A tryptophan in a surface loop marked one side of the site on this cupin domain-containing protein. Nearby, two strands joined by a short turn offered the binder, a 119-residue nanobody, exposed backbone and a mix of charged and nonpolar side chains. Every structure and binding verdict here came from computation, with no experimental measurement behind it.

Target sequence: MSHDPPYAIDLAGKLAGFDGHWQPRTVATFNGHDVMVVKVQGEFVWHSHDDTDDLFLVLAGRLRIELPHAVVELGPGQLFVVPRGMQHRPVADEEAHLLLIEPTGTPNTGDPATAAQRRTI

Starting nanobody: EVQLVESGGGLVQPGRSLTLSCAASGFTFSISALGWYRQAPGKQRELVAAITSARTSYADSVKGRFTISRDNAKNSIYLQMNSLRPEDTALYYCARSVIRAGEGEKIYWGQGTQVTVSS

Co-folded model of the target and the binder:
Amino acid sequence: MSHDPPYAIDLAGKLAGFDGHWQPRTVATFNGHDVMVVKVQGEFVWHSHDDTDDLFLVLAGRLRIELPHAVVELGPGQLFVVPRGMQHRPVADEEAHLLLIEPTGTPNTGDPATAAQRRTI
Amino acid sequence: EVQLVESGGGLVQPGRSLTLSCAASGFTFSISALGWYRQAPGKQRELVAAITSARTSYADSVKGRFTISRDNAKNSIYLQMNSLRPEDTALYYCARSVIRAGEGEKIYWGQGTQVTVSS
């Protein structure tokens, strides 16, 4: 349940435990939100979330986020929050590792029918 | 070094068409946010049209008349301007917009190309 004993999470250790891309893994929960890690490479789909903002924090590598009017460029230790309703597309030329935070149950594509299934690790 | 070079401006009569071109270099063109802005005398510079890898958007005043396009092989974007009106008279700029941590949004501008719509 959401009241497990406190445990410090090693994000790099969690990331080392899986290889798939674009498949977020929940590593913690807080206040009804999932804290997740994901490996990404290549180009995702253009998408938006009507009800939630979309946070991208880069742990390793480099990420570009295409917006309707600009391209966001992020390196390690940098983050950007895409406002709800705004279309965007994450792009990584080489594998990048990201931390994501969003309300529990949010589909990564913005569409439950196309979203990757969430897994807790 | 980012470079944006506009061409294709000129004097045209109302109702006619004109195509602007912008050749770009110094960045990864295929994953870029590019656009056309214009500045009429005494007015603020305003966005006319924008294009990303797969999406376009337009100012309300030009919808249905102007079309932005891109050619990744030529590192170029274009603005097809149909049904030109005197109020379209302006200096037109090609622009690239990037958001980086610590610097906010940076807009790289071309030199501009003049479009004058007059009888």

Numbering runs sequentially along each chain, without an antibody scheme. In the starting model, the binder's CDR3 paired with a target strand through backbone hydrogen bonds, from S97 to target V71 and from I99 to target V71 and E73. Binder R96 and R100 both formed salt bridges with that glutamate. In CDR2, T52 and R55 lay against the tryptophan, W46, while S53 hydrogen-bonded to target E66 and R89. CDR1 contributed I31 and A33. Each round made one substitution in the template, meaning the best nanobody so far.

According to the structural model, S32->F in CDR1 decreased binding. The serine had only grazed target V71, whereas the phenylalanine rested on both V71 and R64. Elsewhere, however, binder S53 lost its backbone hydrogen bond to target E66, R96 its salt bridge to E73, and I99 its contact with F80. Accommodating the ring probably disturbed the other loops.

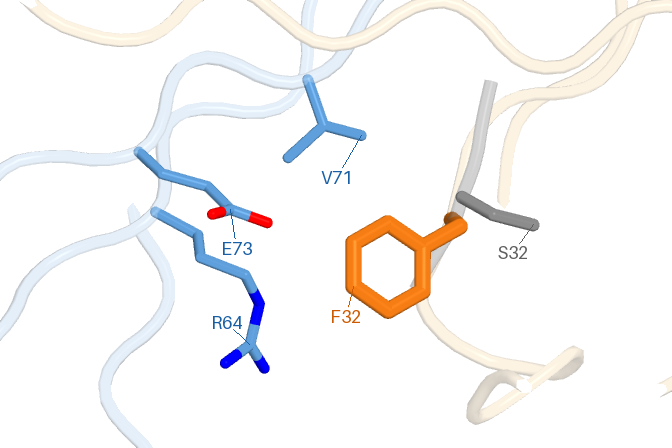
S32->F is shown with the old side chain in gray, the new one in orange, and target R64, V71 and E73 in blue. Throughout, dashed lines are the polar contacts of just the one model drawn; the text counts only contacts that most of the models share.

Predicted affinity after A54->L stood about level with that of the template. This CDR2 alanine had scarcely reached target W46, and leucine made fuller contact with both W46 and Q87. Its binder neighbors T52 and R55 came off the tryptophan, though, so the substitution seems to have traded one set of contacts for another. It was not kept.

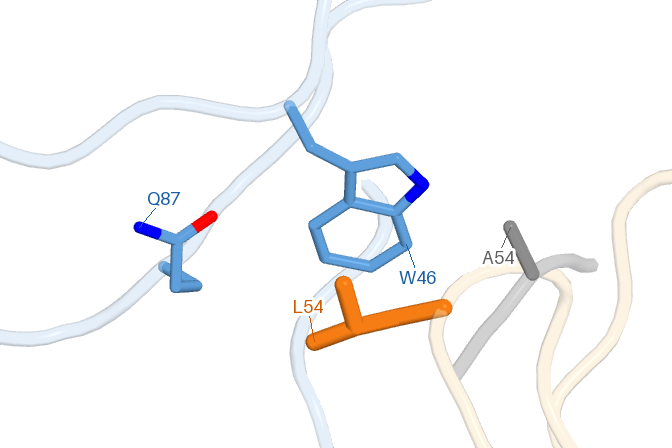
A54->L is shown beside target W46 and Q87.

Once I99->P was made, the binder was expected to grip the target far more loosely than the template did. The isoleucine had nestled against target A70, V72 and F80 while its backbone paired with the strand. The variant could not be placed reliably, so its contacts are unknown. Proline has no amide hydrogen and restricts the backbone, which would plausibly break that pairing.

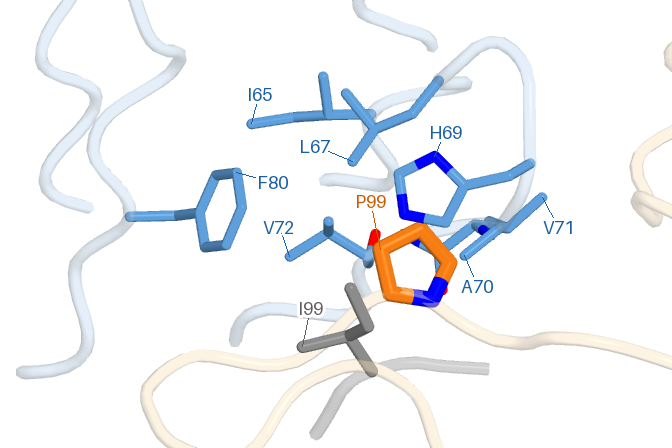
The I99->P variant is overlaid on the template's pose, near target A70, V71, V72 and F80.

R55->E was evaluated next, and the computed call was neutral. Arginine had lain along target W46 and Q87, while glutamate only brushed Q87. Binder S53 and A54 picked up contacts with W46, perhaps compensating. Tolerance of a charge reversal suggested that the positive charge contributed little here, and the template stayed as it was.

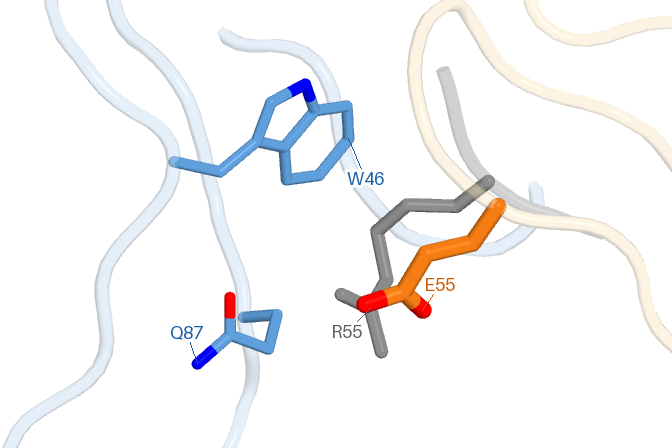
R55->E is shown with target W46 and Q87.

Taken on its own, A54->F appeared to disfavor binding in the model. The phenylalanine settled against target W46, which alanine had hardly met, and no other contact changed. Two aromatic rings often pair well, and the contacts do not explain why this variant fell behind when leucine had not.

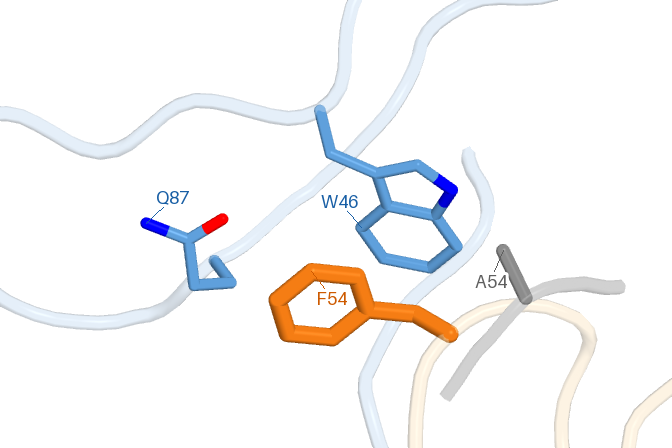
A54->F is shown next to target W46 and Q87.

The model indicated that A33->N decreased binding. The CDR1 alanine had sat against target A70. Asparagine extended that contact to H69 and V71 and hydrogen-bonded to the target backbone at L67 and A70. A polar amide must shed water to enter such a spot, and the new bonds may not have repaid that cost.

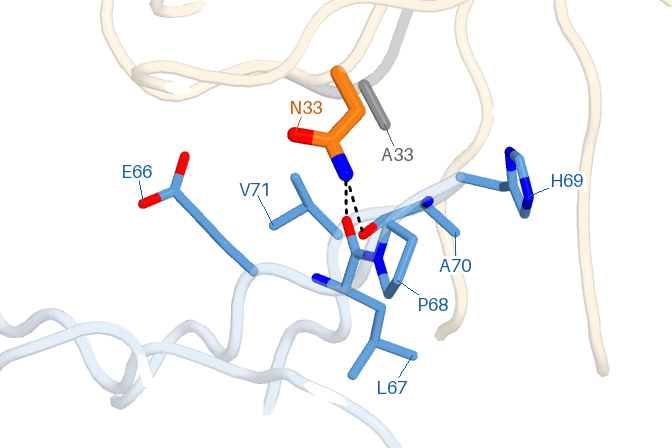
A33->N is shown with the target segment from E66 to V71.

Modelled affinity after A101->Y fell below that of the template. Both side chains at this CDR3 position leaned on target Q78, so the much larger tyrosine found no additional partner. No contact was lost either, leaving the cause of the decline unclear.

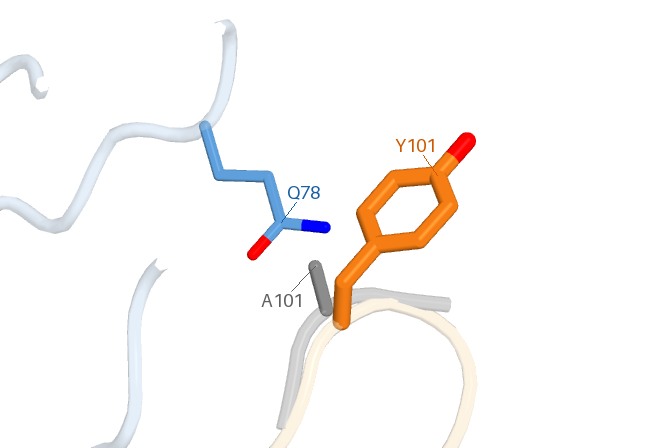
A101->Y is shown beside target Q78.

With S97->Y in place, the binder was predicted to hold the target more loosely. Tyrosine preserved the serine's backbone hydrogen bond with target V71 and its contact with A70, and also reached H69. Binder R55, meanwhile, left target Q87. A bulky ring beside the target's turn may have altered how the nanobody sat, even with the strand pairing intact.

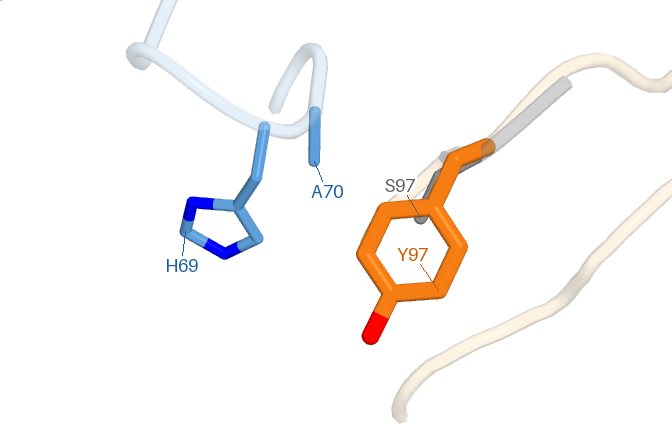
S97->Y is shown with target H69 and A70.

When I99->L was evaluated, the computed call was unfavorable. Leucine touched the same target residues, A70, V72 and F80, and kept the backbone bonds to V71 and E73, so the contacts alone gave no explanation. Isoleucine branches at its beta carbon and favors an extended backbone, which may suit this strand-like stretch better.

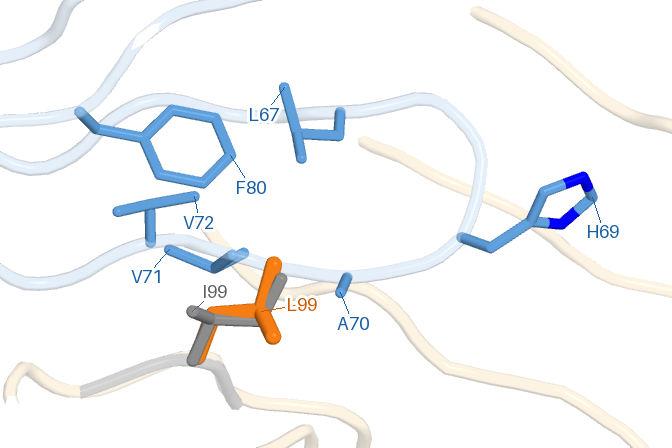
I99->L is shown among target L67, A70, V72 and F80.

By itself, A33->V appeared neutral for predicted binding. Valine reached target H69 and V71 in addition to the alanine's partner A70, while binder R55 lost its hold on target Q87. There seemed to be room for a slightly larger nonpolar group but no net reward for it, and alanine stayed.

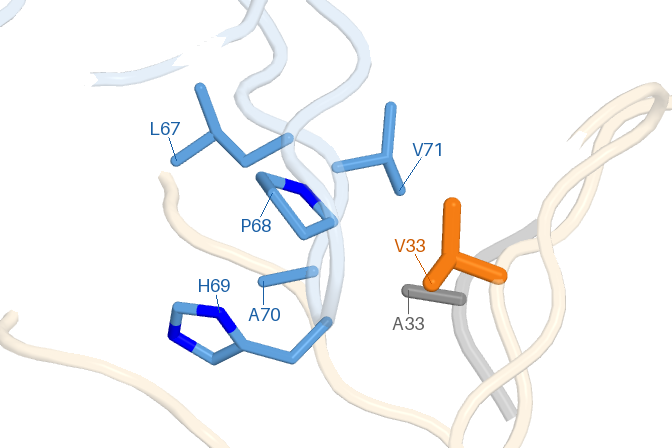
A33->V is shown against target H69, A70 and V71.

In the structural model, I31->Y left binding essentially unaffected. Isoleucine had rested on target R64 and E66. Tyrosine instead lay against target E43 and V91 and hydrogen-bonded to E43. The two arrangements were apparently worth about the same, and the substitution was not carried forward.

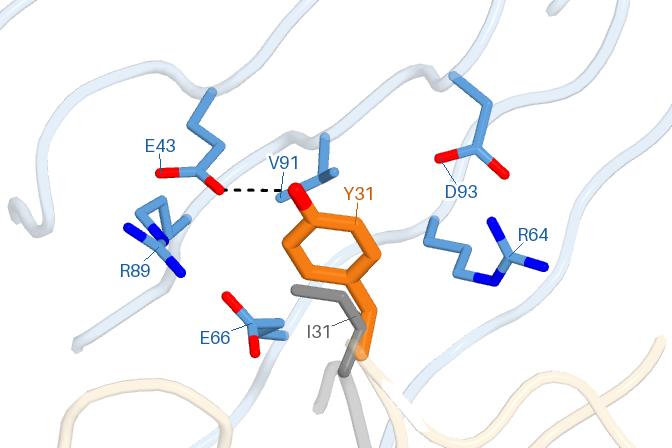
I31->Y is shown with target E43, R64, E66 and V91.

Predicted affinity after R55->H stood above that of the template. Histidine kept the arginine's target partners, W46 and Q87. Around it, binder S53 gained a hydrogen bond to W46, A54 closed onto the same ring, and R100 added packing against target E73, although I99 lost touch with target F80. The same gains had accompanied glutamate without benefit, so the likelier advantage was a compact ring that allowed them while itself staying on the tryptophan. This variant became the template.

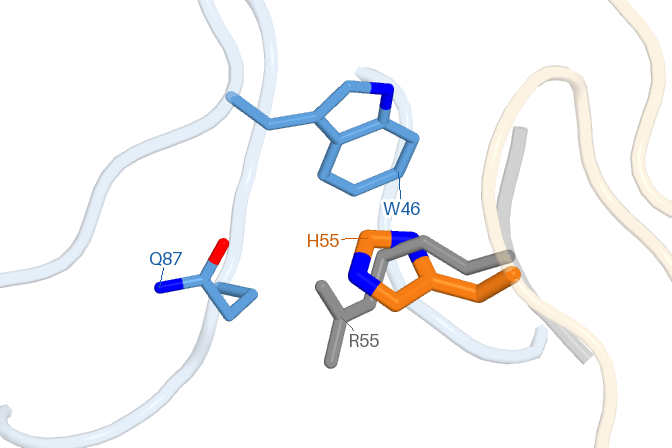
R55->H is shown beside target W46 and Q87.

Once A33->R was made, the expected grip was far looser than that of the new template. Arginine retained the contact with target A70, reached H69 and hydrogen-bonded to its backbone. But binder T52 came away from target W46 and P68, and S97 from A70. The long side chain probably acted as a wedge, lifting parts of CDR2 and CDR3 off the surface.

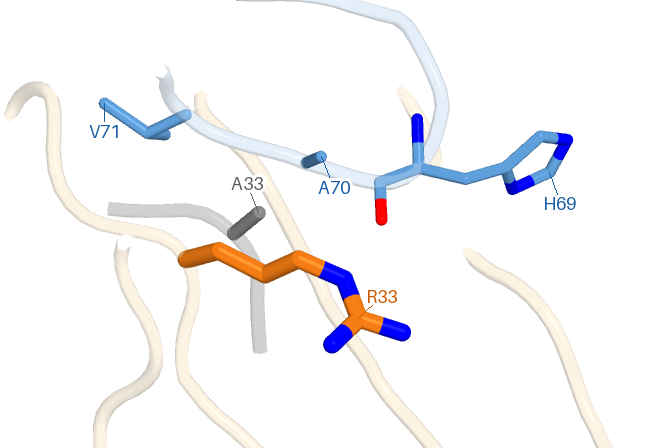
A33->R is shown with target H69, A70 and V71.

V98->M was assessed in the following round, and the prediction was neutral. Valine had lain against target E73, and methionine spanned both E73 and V71, but binder R96 lost its salt bridge to E73. Gain and loss may have cancelled, and the template kept its CDR3 valine.

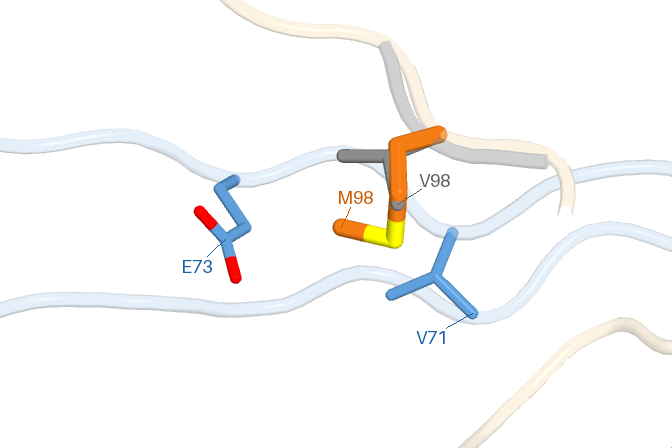
V98->M is shown alongside target V71 and E73.

Considered alone, S57->M appeared to make little difference to modelled binding. This CDR2 serine had no persistent partner on the target, and even the longer methionine only skimmed target P68. The position seemed too peripheral to contribute much, and serine remained.

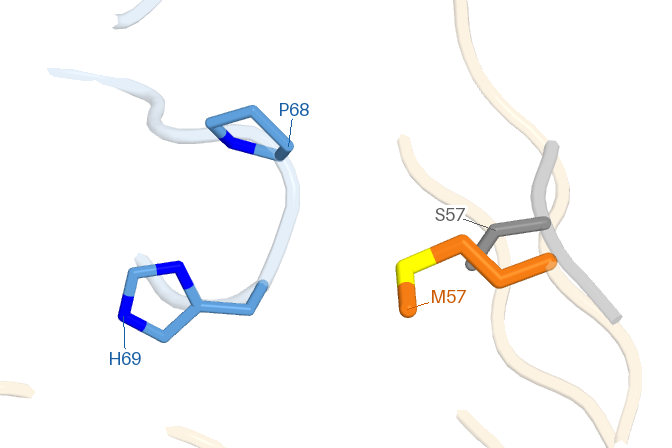
S57->M is shown near target P68 and H69.

According to the model, A33->L decreased binding sharply. Like alanine, leucine contacted target A70, but binder S97 lost both its contact with A70 and its backbone hydrogen bond to V71, and T52 left target W46. Since an uncharged side chain did damage resembling that of arginine, bulk was the likely common cause.

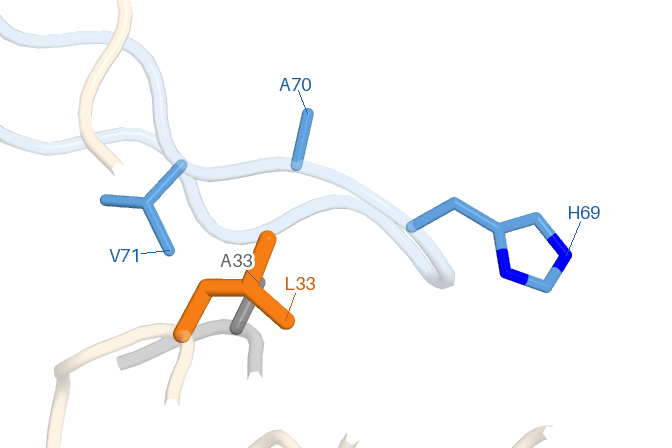
A33->L is shown against target H69, A70 and V71.

Computed affinity after S57->L was about level with the template's. Leucine made only glancing contact with target P68, where serine had made nothing steady. As with methionine, the added nonpolar surface apparently found too little to cover, and it was not retained.

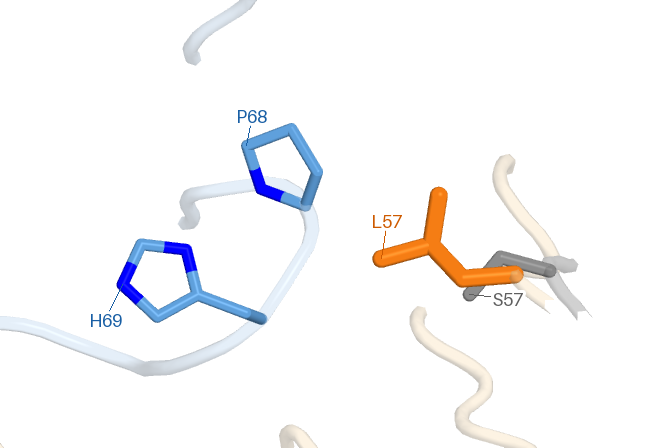
S57->L is shown with target P68 and H69.

After S57->G, the binder was predicted to grip about as tightly as before. Neither serine nor glycine engaged the target consistently. Removing the side chain without penalty supported the view that it did little for the interface, and the template was unchanged.

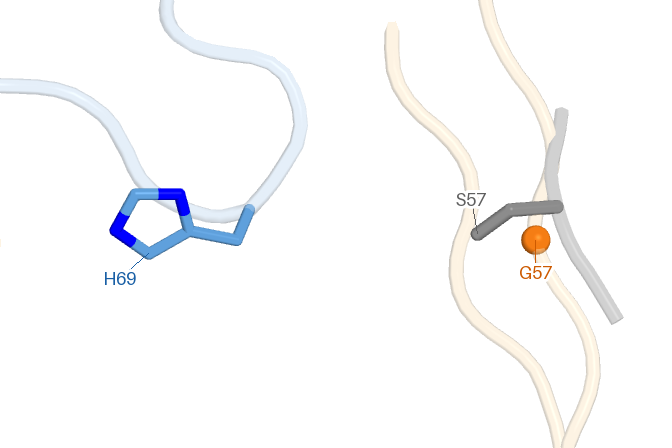
S57->G is shown near target H69.

T52->V was evaluated for its effect on binding, and the computed call was favorable. Threonine had contacted target W46 and P68, whereas valine lay against W46 and E66. Binder H55 took up P68 and A50 reached target H69, while I31 lost contact with target E66 and V91, and S53 lost its hydrogen bond to W46. Swapping a hydroxyl for a methyl preserves the branched shape, and the less polar surface probably sat more comfortably beside the tryptophan. The substitution was kept.

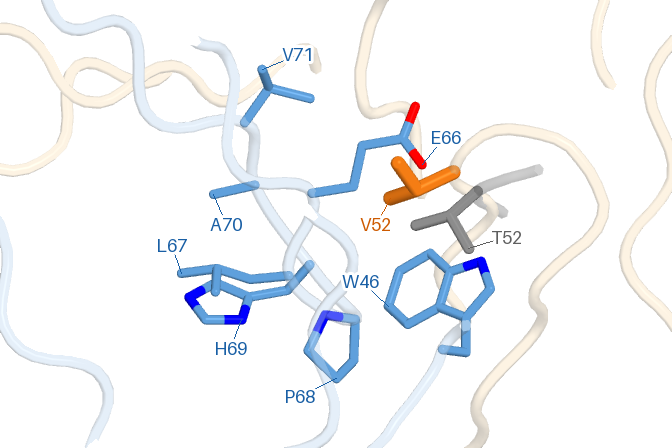
T52->V is shown with target W46, E66, P68 and H69.

The best design of the series therefore carried R55->H and T52->V. Its predicted binding ranked far above that of the start, and its interface was modelled with confidence.

Final nanobody: EVQLVESGGGLVQPGRSLTLSCAASGFTFSISALGWYRQAPGKQRELVAAIVSAHTSYADSVKGRFTISRDNAKNSIYLQMNSLRPEDTALYYCARSVIRAGEGEKIYWGQGTQVTVSS

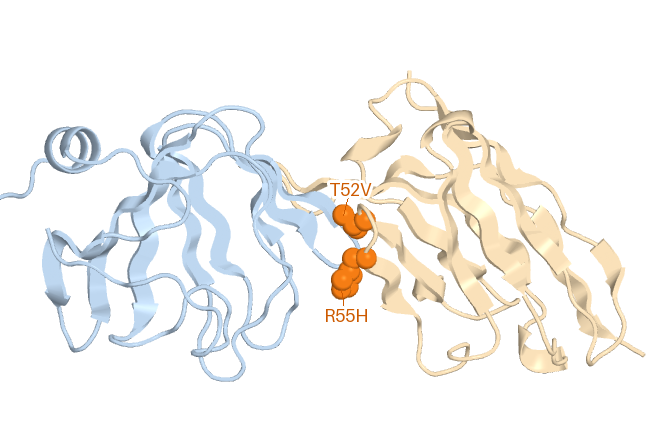
The whole final complex is shown with the target in pale blue, the binder in pale orange, and the side chains from T52->V and R55->H as orange spheres.

The predictions favored a binder that held this target in two places. One was the strand from target V71 to E73, paired with the backbone of binder S97 and I99. Isoleucine was preferred at 99, against target A70, V72 and F80, with leucine worse and proline far worse. Binder R100 supplied a positive partner for target E73, though it was never varied. The other was the surface around target W46, which favored a small, branched, nonpolar valine at binder position 52 and a compact histidine ring at 55, with S53 hydrogen-bonding to target R89.

Between these, facing target A70, the models favored keeping binder position 33 small and nonpolar: alanine or valine served, asparagine cost predicted binding, and leucine or arginine cost much more. The substitutions tried at binder positions 31, 57 and 98 made little difference. Large aromatics at 32, 54, 97 and 101 were best avoided, even where they added contacts. Overall, the predictions favored compact side chains that fitted around the tryptophan and left the strand pairing undisturbed.